Editing a minibinder against a DUF1795 domain-containing protein

A tryptophan on a target loop was the landmark of this site, with side chains from both outer helices of a 64-residue, three-helix minibinder gathered around it. The target was a DUF1795 domain-containing protein from unclassified Lachnospiraceae. All complexes were modelled, and the outcomes drawn from them were predictions, not measurements.

Target sequence: MEQVLYGDLDLFLIQMKKRFGKGTENGQKFLEDTYQEDYGMGFSIQIPKEFEQADAQSAAAVFWSEKRPPVILITPKREEGLTFQFLSEEMAGETLSGCRRRIKQLTEQIDERCVYYDMGEETGTAWFDYKSFAKSRTVYNLIFLFQAGGKKILGTFYCIFEKYDIWKPMILKMLSTIRTKEEIDERL

Starting binder: MLTDDEIALLRQLMRDSDRPHVAPVLAVVLFNGSDGRRRSRNISRMVDAFEMREYERRARRERR

Predicted complex (target, then binder):
Amino acid sequence: MEQVLYGDLDLFLIQMKKRFGKGTENGQKFLEDTYQEDYGMGFSIQIPKEFEQADAQSAAAVFWSEKRPPVILITPKREEGLTFQFLSEEMAGETLSGCRRRIKQLTEQIDERCVYYDMGEETGTAWFDYKSFAKSRTVYNLIFLFQAGGKKILGTFYCIFEKYDIWKPMILKMLSTIRTKEEIDERL
Amino acid sequence: MLTDDEIALLRQLMRDSDRPHVAPVLAVVLFNGSDGRRRSRNISRMVDAFEMREYERRARRERR
Repeated sequence: MEQVLYGDLDLFLIQMKKRFGKGTENGQKFLEDTYQEDYGMGFSIQIPKEFEQADAQSAAAVFWSEKRPPVILITPKREEGLTFQFLSEEMAGETLSGCRRRIKQLTEQIDERCVYYDMGEETGTAWFDYKSFAKSRTVYNLIFLFQAGGKKILGTFYCIFEKYDIWKPMILKMLSTIRTKEEIDERL
Repeated sequence: MLTDDEIALLRQLMRDSDRPHVAPVLAVVLFNGSDGRRRSRNISRMVDAFEMREYERRARRERR
């Protein structure tokens, strides 16, 4: 009772809606509702069909900097986004868990309002999730890291917070589909 | 590793943005590594680009 009431009413309302609504069918449709990609980055992954690569105009509308992830996916209403980028060689000696810790610390530094929920490390992918506060809406974020081709890859996912309970299971399932070139070659 | 000035700029960006833009921040900060001059320049350029877009957006609304 105590932990529900004190700082996260919108998550509580979502969880109550989930408890009294449907909640179990989403996983069964995952493979029908995704497509395979590799982006030339040394891995394969199943991407939800709602995502398309952003064209240059859409990418410019979302990013203010020339430094951008090489892969930027958005949904038609831009309520969800997904990116992939290589981490620099300066982080090559760190573990995935260490990189996750440093990135989480960075997000805490630049926005002290964030509310952090979970972290995990499953099938070679480290991740954590949190709520952030944009000017006019709240946002669900899931940050993930994995290794492919000897390099670390940083992925980011966001959606409007009202869709958290729909998207988190789908994104975690997406992470479970990541196969690296090393894993694929080992089956031969 | 971030300076106080860099943190203040990034906090301003995160507070004022209508969009969840952690990926651009991570790209600028993490890919510049320990090169503090390049990092600070890229953070300033990102904030300038954001402010230019907000100015243009406001100007479009006022033309209505």

Besides that tryptophan, Trp64, the target offered a hydrophobic patch formed by Ile103, Leu106, Ile110 and Leu154, against which the binder's second helix lay. Each candidate was made by editing the reference, the best binder so far, and was compared with it.

The first edit, p.Asn32Pro, replaced a residue in the loop after the second helix that only grazed target Lys67. Through this edit predicted affinity rose, and the candidate became the reference. Pro32 rested against target Phe86, and binder Leu30 gained a backbone-to-backbone hydrogen bond with target Ser88. The rigid proline ring may have set the loop in a favorable shape.

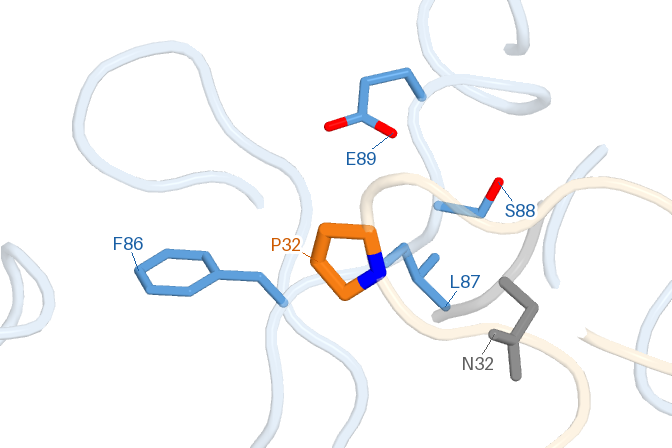
The edit p.Asn32Pro near target Phe86 and Ser88, with the old binder overlaid on the new pose, the old side chain gray, the new one orange and target residues blue. The close-ups each come from a single predicted structure, whose polar contacts are dashed; the description keeps to bonds found in a majority of the models.

In p.Pro20Asn/p.Phe31Arg, the original loop residues touched target Phe133 and Ala134 (the proline) and Lys67 (the phenylalanine). When both edits were made, predicted binding went up, and both were carried forward. Asn20 kept the packing and added hydrogen bonds to target Asp111 and the Phe133 backbone, while Arg31 lay against the similarly charged Lys67. The hydrogen bonds were a plausible cause, but neither edit was tested alone.

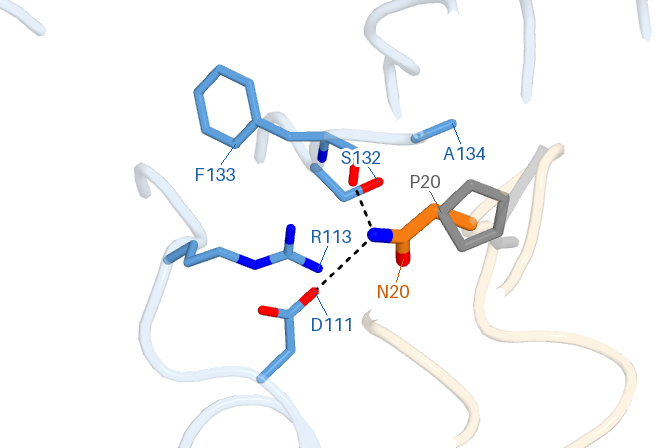
The edit p.Pro20Asn beside target Asp111, Phe133 and Ala134.

The edit p.Met46Phe changed a third-helix residue lying against target Trp64 and Ser65. Relative to the reference, predicted affinity was lower. Phe46 kept both partners, but binder Ser17 lost touch with Trp64. A flexible methionine perhaps fitted there better than a rigid ring.

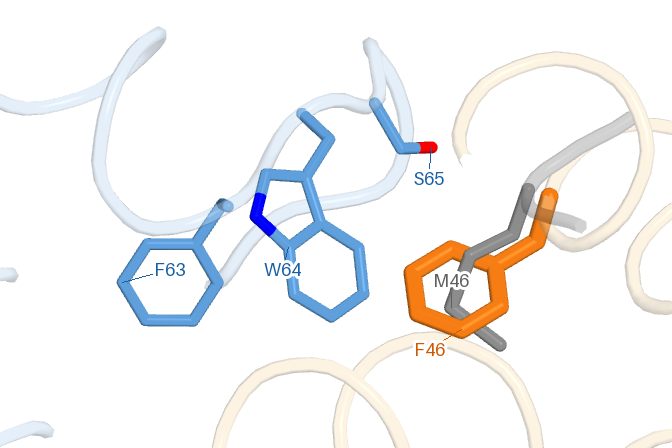
The edit p.Met46Phe beside target Trp64 and Ser65.

In p.Leu26Arg/p.Ser34Lys, the second-helix leucine had contacted target Leu106 and Leu154, and the loop serine had brushed target Glu90. The predicted outcome for binding was a large loss. The binder could no longer be placed reliably. A charge in the hydrophobic patch was the likeliest cause, although Lys34 may have contributed.

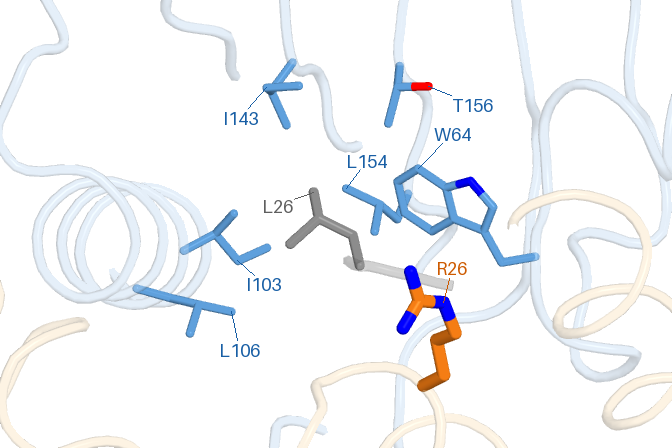
The edit p.Leu26Arg, overlaid on the earlier pose, near target Ile103, Leu106 and Leu154.

The edit p.Phe50Arg replaced a third-helix ring that leaned on target Trp64. As a result, predicted affinity decreased sharply. No dependable bound arrangement emerged, suggesting that the tryptophan needed a nonpolar neighbor here.

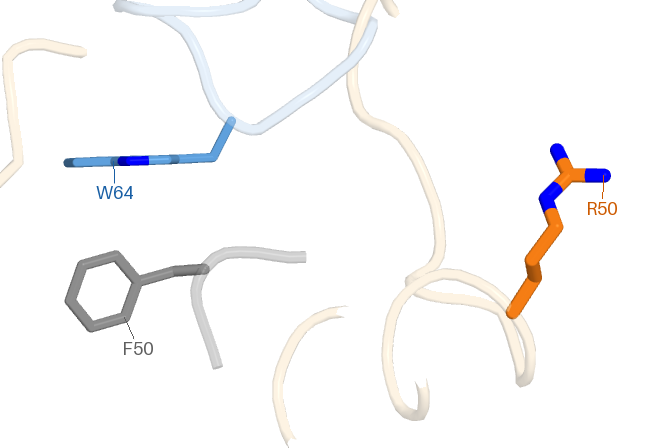
The edit p.Phe50Arg, overlaid on the earlier pose, near target Trp64.

With p.Arg53His, the third helix exchanged an arginine that touched target Trp64 and hydrogen-bonded to the backbone of target Ala60 and Ala61. The modified binder's predicted affinity held steady, so the reference stood. His53 kept only the Trp64 contact, implying that those bonds were dispensable.

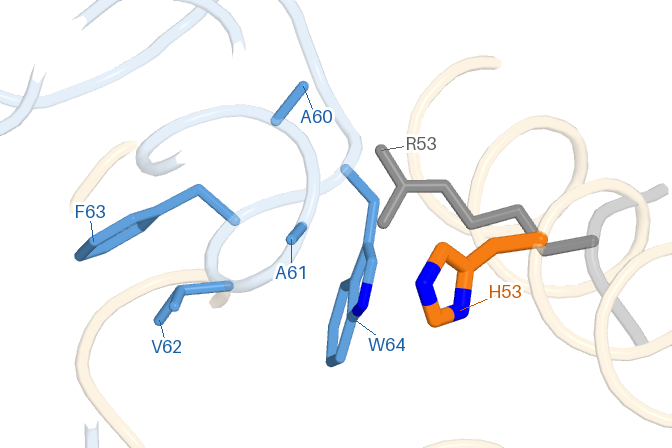
The edit p.Arg53His beside target Ala60, Ala61 and Trp64.

The edit p.Ile7Leu altered a first-helix contact with target Gln109. When it was made, predicted binding stayed put. Leu7 also reached target Ile110, while binder Arg39 lost its salt bridge to target Glu90. The two hydrophobic isomers seemed interchangeable.

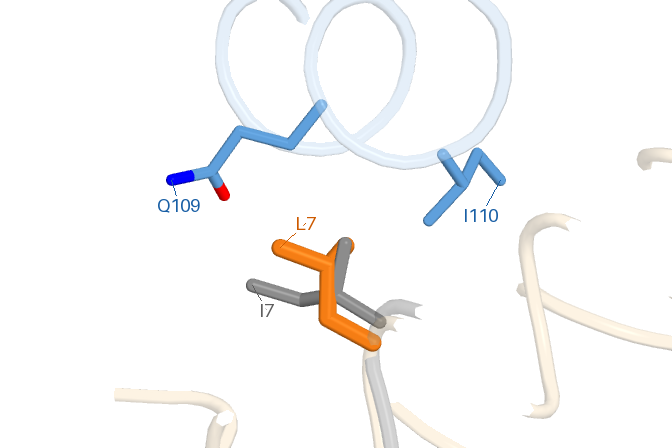
The edit p.Ile7Leu beside target Gln109 and Ile110.

In p.His21Ala/p.Asn42Asp, the loop histidine had touched target Tyr158, and the third-helix asparagine target Lys67. Predicted affinity was similar to that of the reference. Ala21 met target Trp64 instead, and Asp42 stayed against Lys67. Neither original side chain appeared essential, though opposing effects could have cancelled.

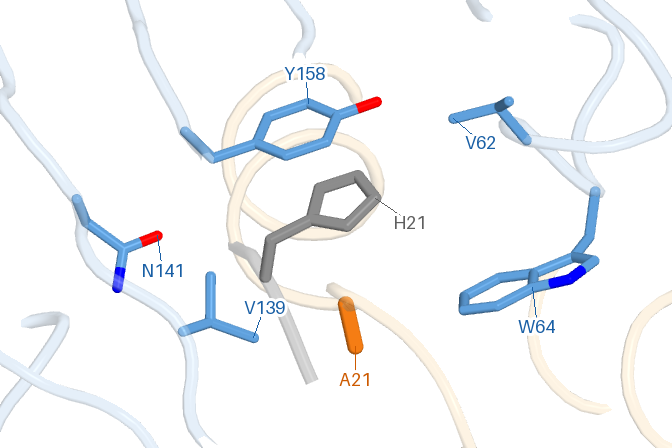
The edit p.His21Ala near target Trp64 and Tyr158.

The pair p.Leu13Met/p.Gly33Asn changed a first-helix leucine on target Trp64 and a loop glycine whose backbone hydrogen-bonded to target Glu89. The outcome was a large loss of predicted binding. Met13 still reached Trp64, but Asn33 made no lasting contact and the binder's Arg39 bridge disappeared. The loop may have needed glycine's backbone freedom, although the edits were not separated.

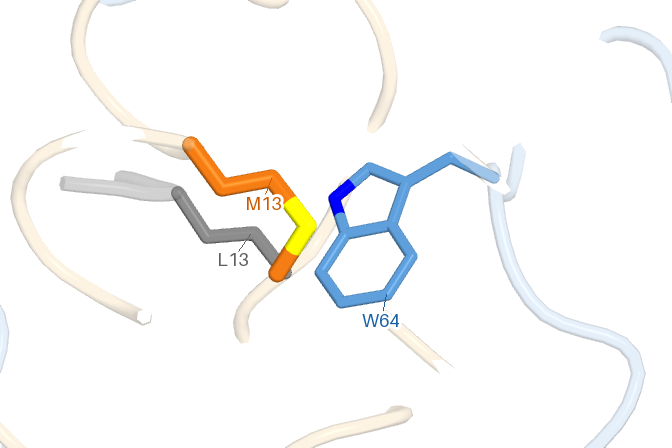
The edit p.Leu13Met beside target Trp64.

The edit p.Arg45Glu reversed the charge of a third-helix residue with no regular target partner. Following the change, predicted affinity held. Glu45 formed a salt bridge with target Lys67, which perhaps gained little because water competes for surface charges.

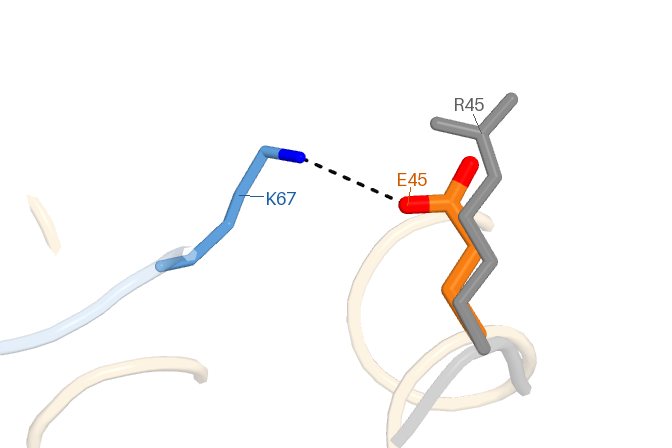
The edit p.Arg45Glu beside target Lys67.

The edit p.Arg39Glu reversed the third-helix charge that paired with target Glu90. Through this edit predicted affinity fell steeply. Glu39 found no stable partner, and the binder's first-helix contacts shifted. Since p.Ile7Leu had shed the same bridge harmlessly, repulsion from Glu90 was a likelier explanation than the missing bridge alone.

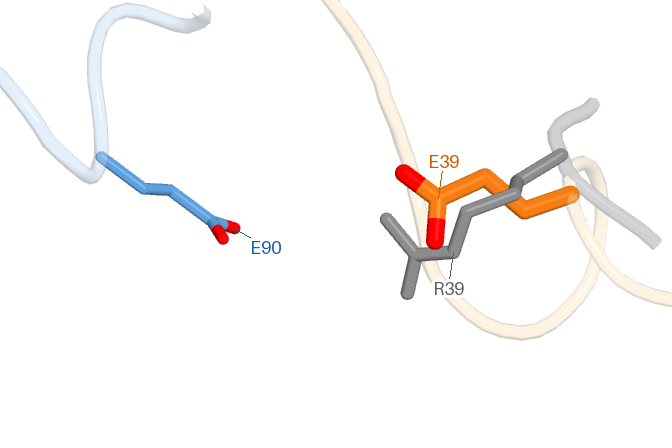
The edit p.Arg39Glu near target Glu90.

With p.Ala27His, a larger side chain replaced a second-helix alanine nestled against target Arg68 and Pro69. Once it was introduced, predicted binding went down. His27 additionally reached target Lys67 and Gln85 and hydrogen-bonded to the Arg68 backbone, while the binder's Arg39 bridge was lost. These contacts did not readily explain the decline.

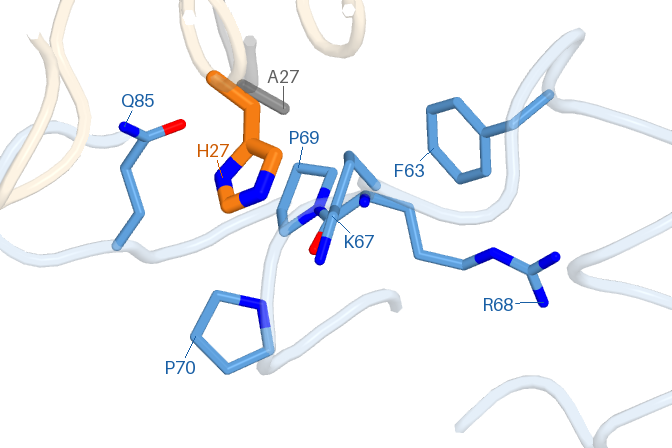
The edit p.Ala27His among target Lys67, Arg68, Pro69 and Gln85.

The edit p.Pro32Thr revisited the loop proline on target Phe86. Against the reference, predicted affinity was far lower. Thr32 held no persistent contact, and binder Leu30 lost its packing against target Leu106 and Leu154. Like asparagine, threonine apparently could not organize this loop as proline did.

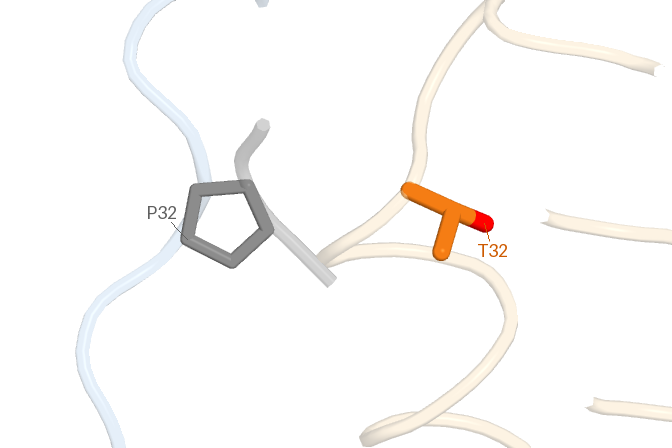
The edit p.Pro32Thr, with the old binder overlaid on the new pose and no target residue near enough to draw.

In p.Met14Arg/p.His21Tyr, the first-helix methionine had touched target Ile110 and Asp111, with a hydrogen bond from its backbone to target Arg113, and the histidine had met target Tyr158. The predicted result was a large loss of binding. Arg14 paired with Asp111 but left Ile110 and sat near the positive Arg113, while Tyr21 contacted target Trp64 and Ile110. The salt bridge may have been a poor trade for methionine's packing, but the tyrosine could also have been responsible.

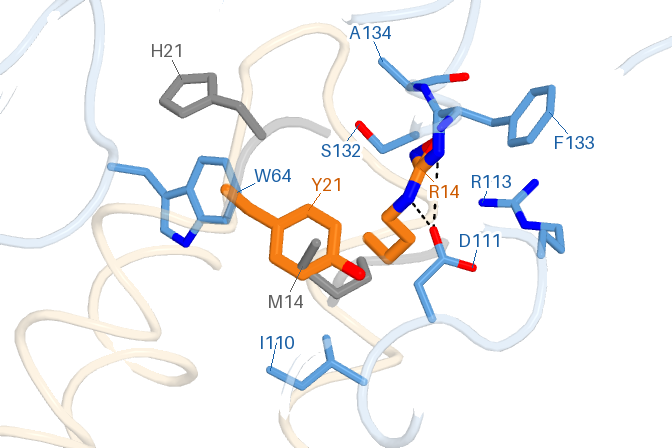
The edits p.Met14Arg/p.His21Tyr near target Trp64, Ile110, Asp111 and Arg113.

The pair p.Arg15Lys/p.Leu30Asp replaced a first-helix arginine beside target Arg113 and a second-helix leucine set among target Leu87, Ile103, Leu106 and Leu154. In consequence, predicted affinity decreased greatly. The binder's position became uncertain, probably because burying aspartate is costly, though the milder lysine edit was not tested alone.

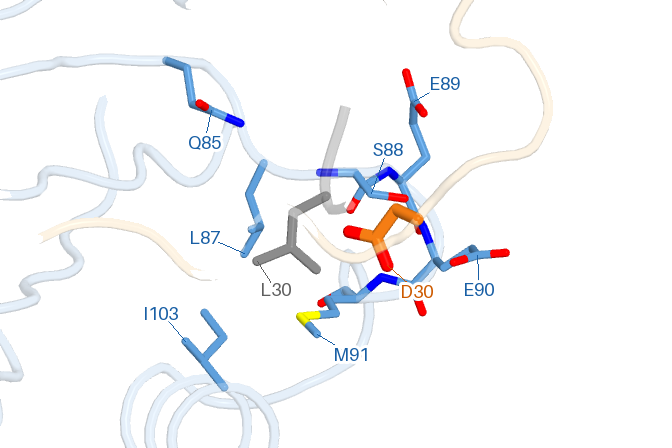
The edit p.Leu30Asp, overlaid on the earlier pose, near target Leu87, Ser88 and Ile103.

In p.Ile7Thr/p.Leu26Asn, polar residues replaced the isoleucine on target Gln109 and the leucine on target Leu106 and Leu154. Through these edits predicted affinity fell sharply. No convincing complex formed. Both candidates that removed binder Leu26 thus pointed to a need for a hydrophobic side chain there, although each carried a second edit.

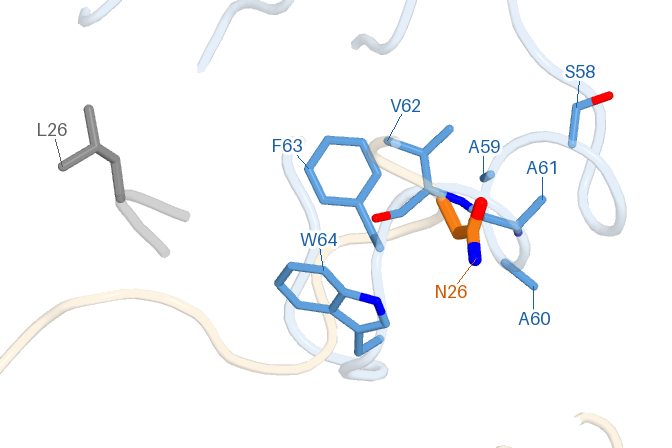
The edit p.Leu26Asn, overlaid on the earlier pose, with target Val62, Phe63 and Trp64.

The edit p.Asn42Trp enlarged the third-helix residue touching target Lys67. When it was made, predicted binding stayed about level. Trp42 kept that contact, as aspartate had, suggesting a tolerant position.

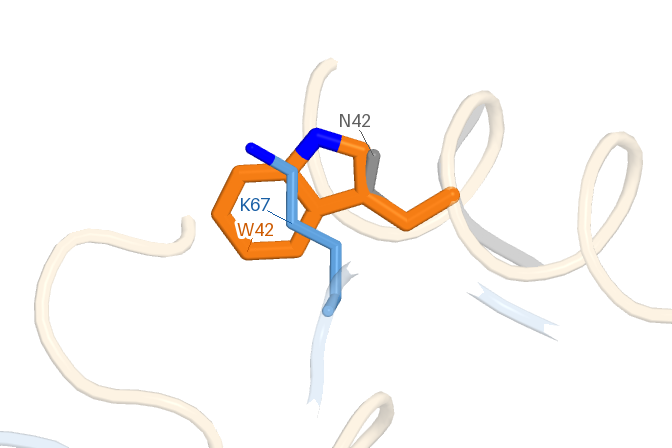
The edit p.Asn42Trp beside target Lys67.

The pair p.Gly36Asp/p.Arg53His changed a third-helix glycine without a settled contact and the arginine that met target Ala60, Ala61 and Trp64. Predicted affinity was similar to the reference's. Neither new residue engaged the target consistently, and the binder's Arg39 bridge was lost. New hydrogen bonds from binder Asn20 to target Ser132 and from the binder's Leu26 backbone to target Gln85 may have compensated.

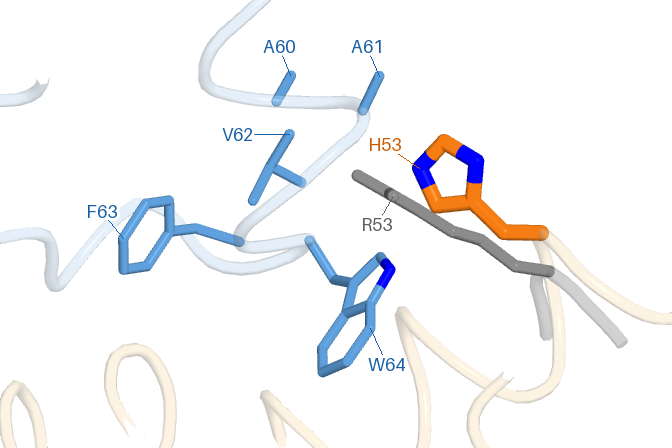
The edit p.Arg53His near target Ala60, Ala61 and Trp64.

The best design overall carried p.Pro20Asn/p.Phe31Arg/p.Asn32Pro and was predicted to bind far better than the starting binder.

Final binder: MLTDDEIALLRQLMRDSDRNHVAPVLAVVLRPGSDGRRRSRNISRMVDAFEMREYERRARRERR

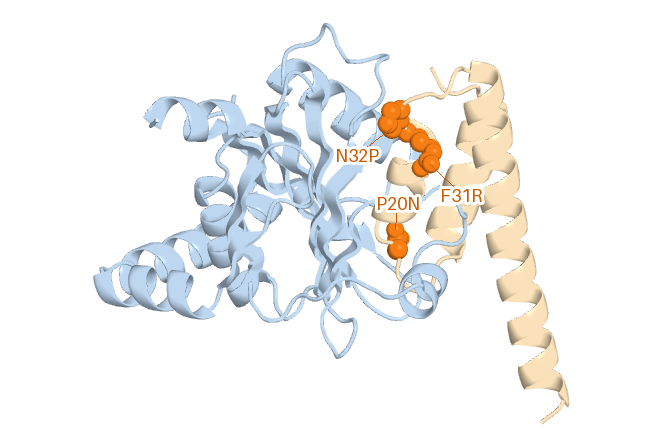
The final complex, with the target pale blue, the binder pale orange and the side chains of p.Pro20Asn/p.Phe31Arg/p.Asn32Pro as orange spheres.

The predictions favored nonpolar binder side chains in two places: Leu26 and Leu30 on the target's hydrophobic patch, with Met14 at its edge, and Leu13, Met46 and Phe50 around target Trp64. They also favored a binder with proline at 32 against target Phe86, a small residue at 27, arginine at 39 facing target Glu90, and the hydrogen-bonding Asn20 together with Arg31. Glycine at 33 was probably worth keeping, whereas positions 7, 36, 42, 45 and 53 tolerated at least some change. The things to avoid were charged or polar groups at the main hydrophobic contacts, extra bulk at 27 or 46, and a negative charge at 39.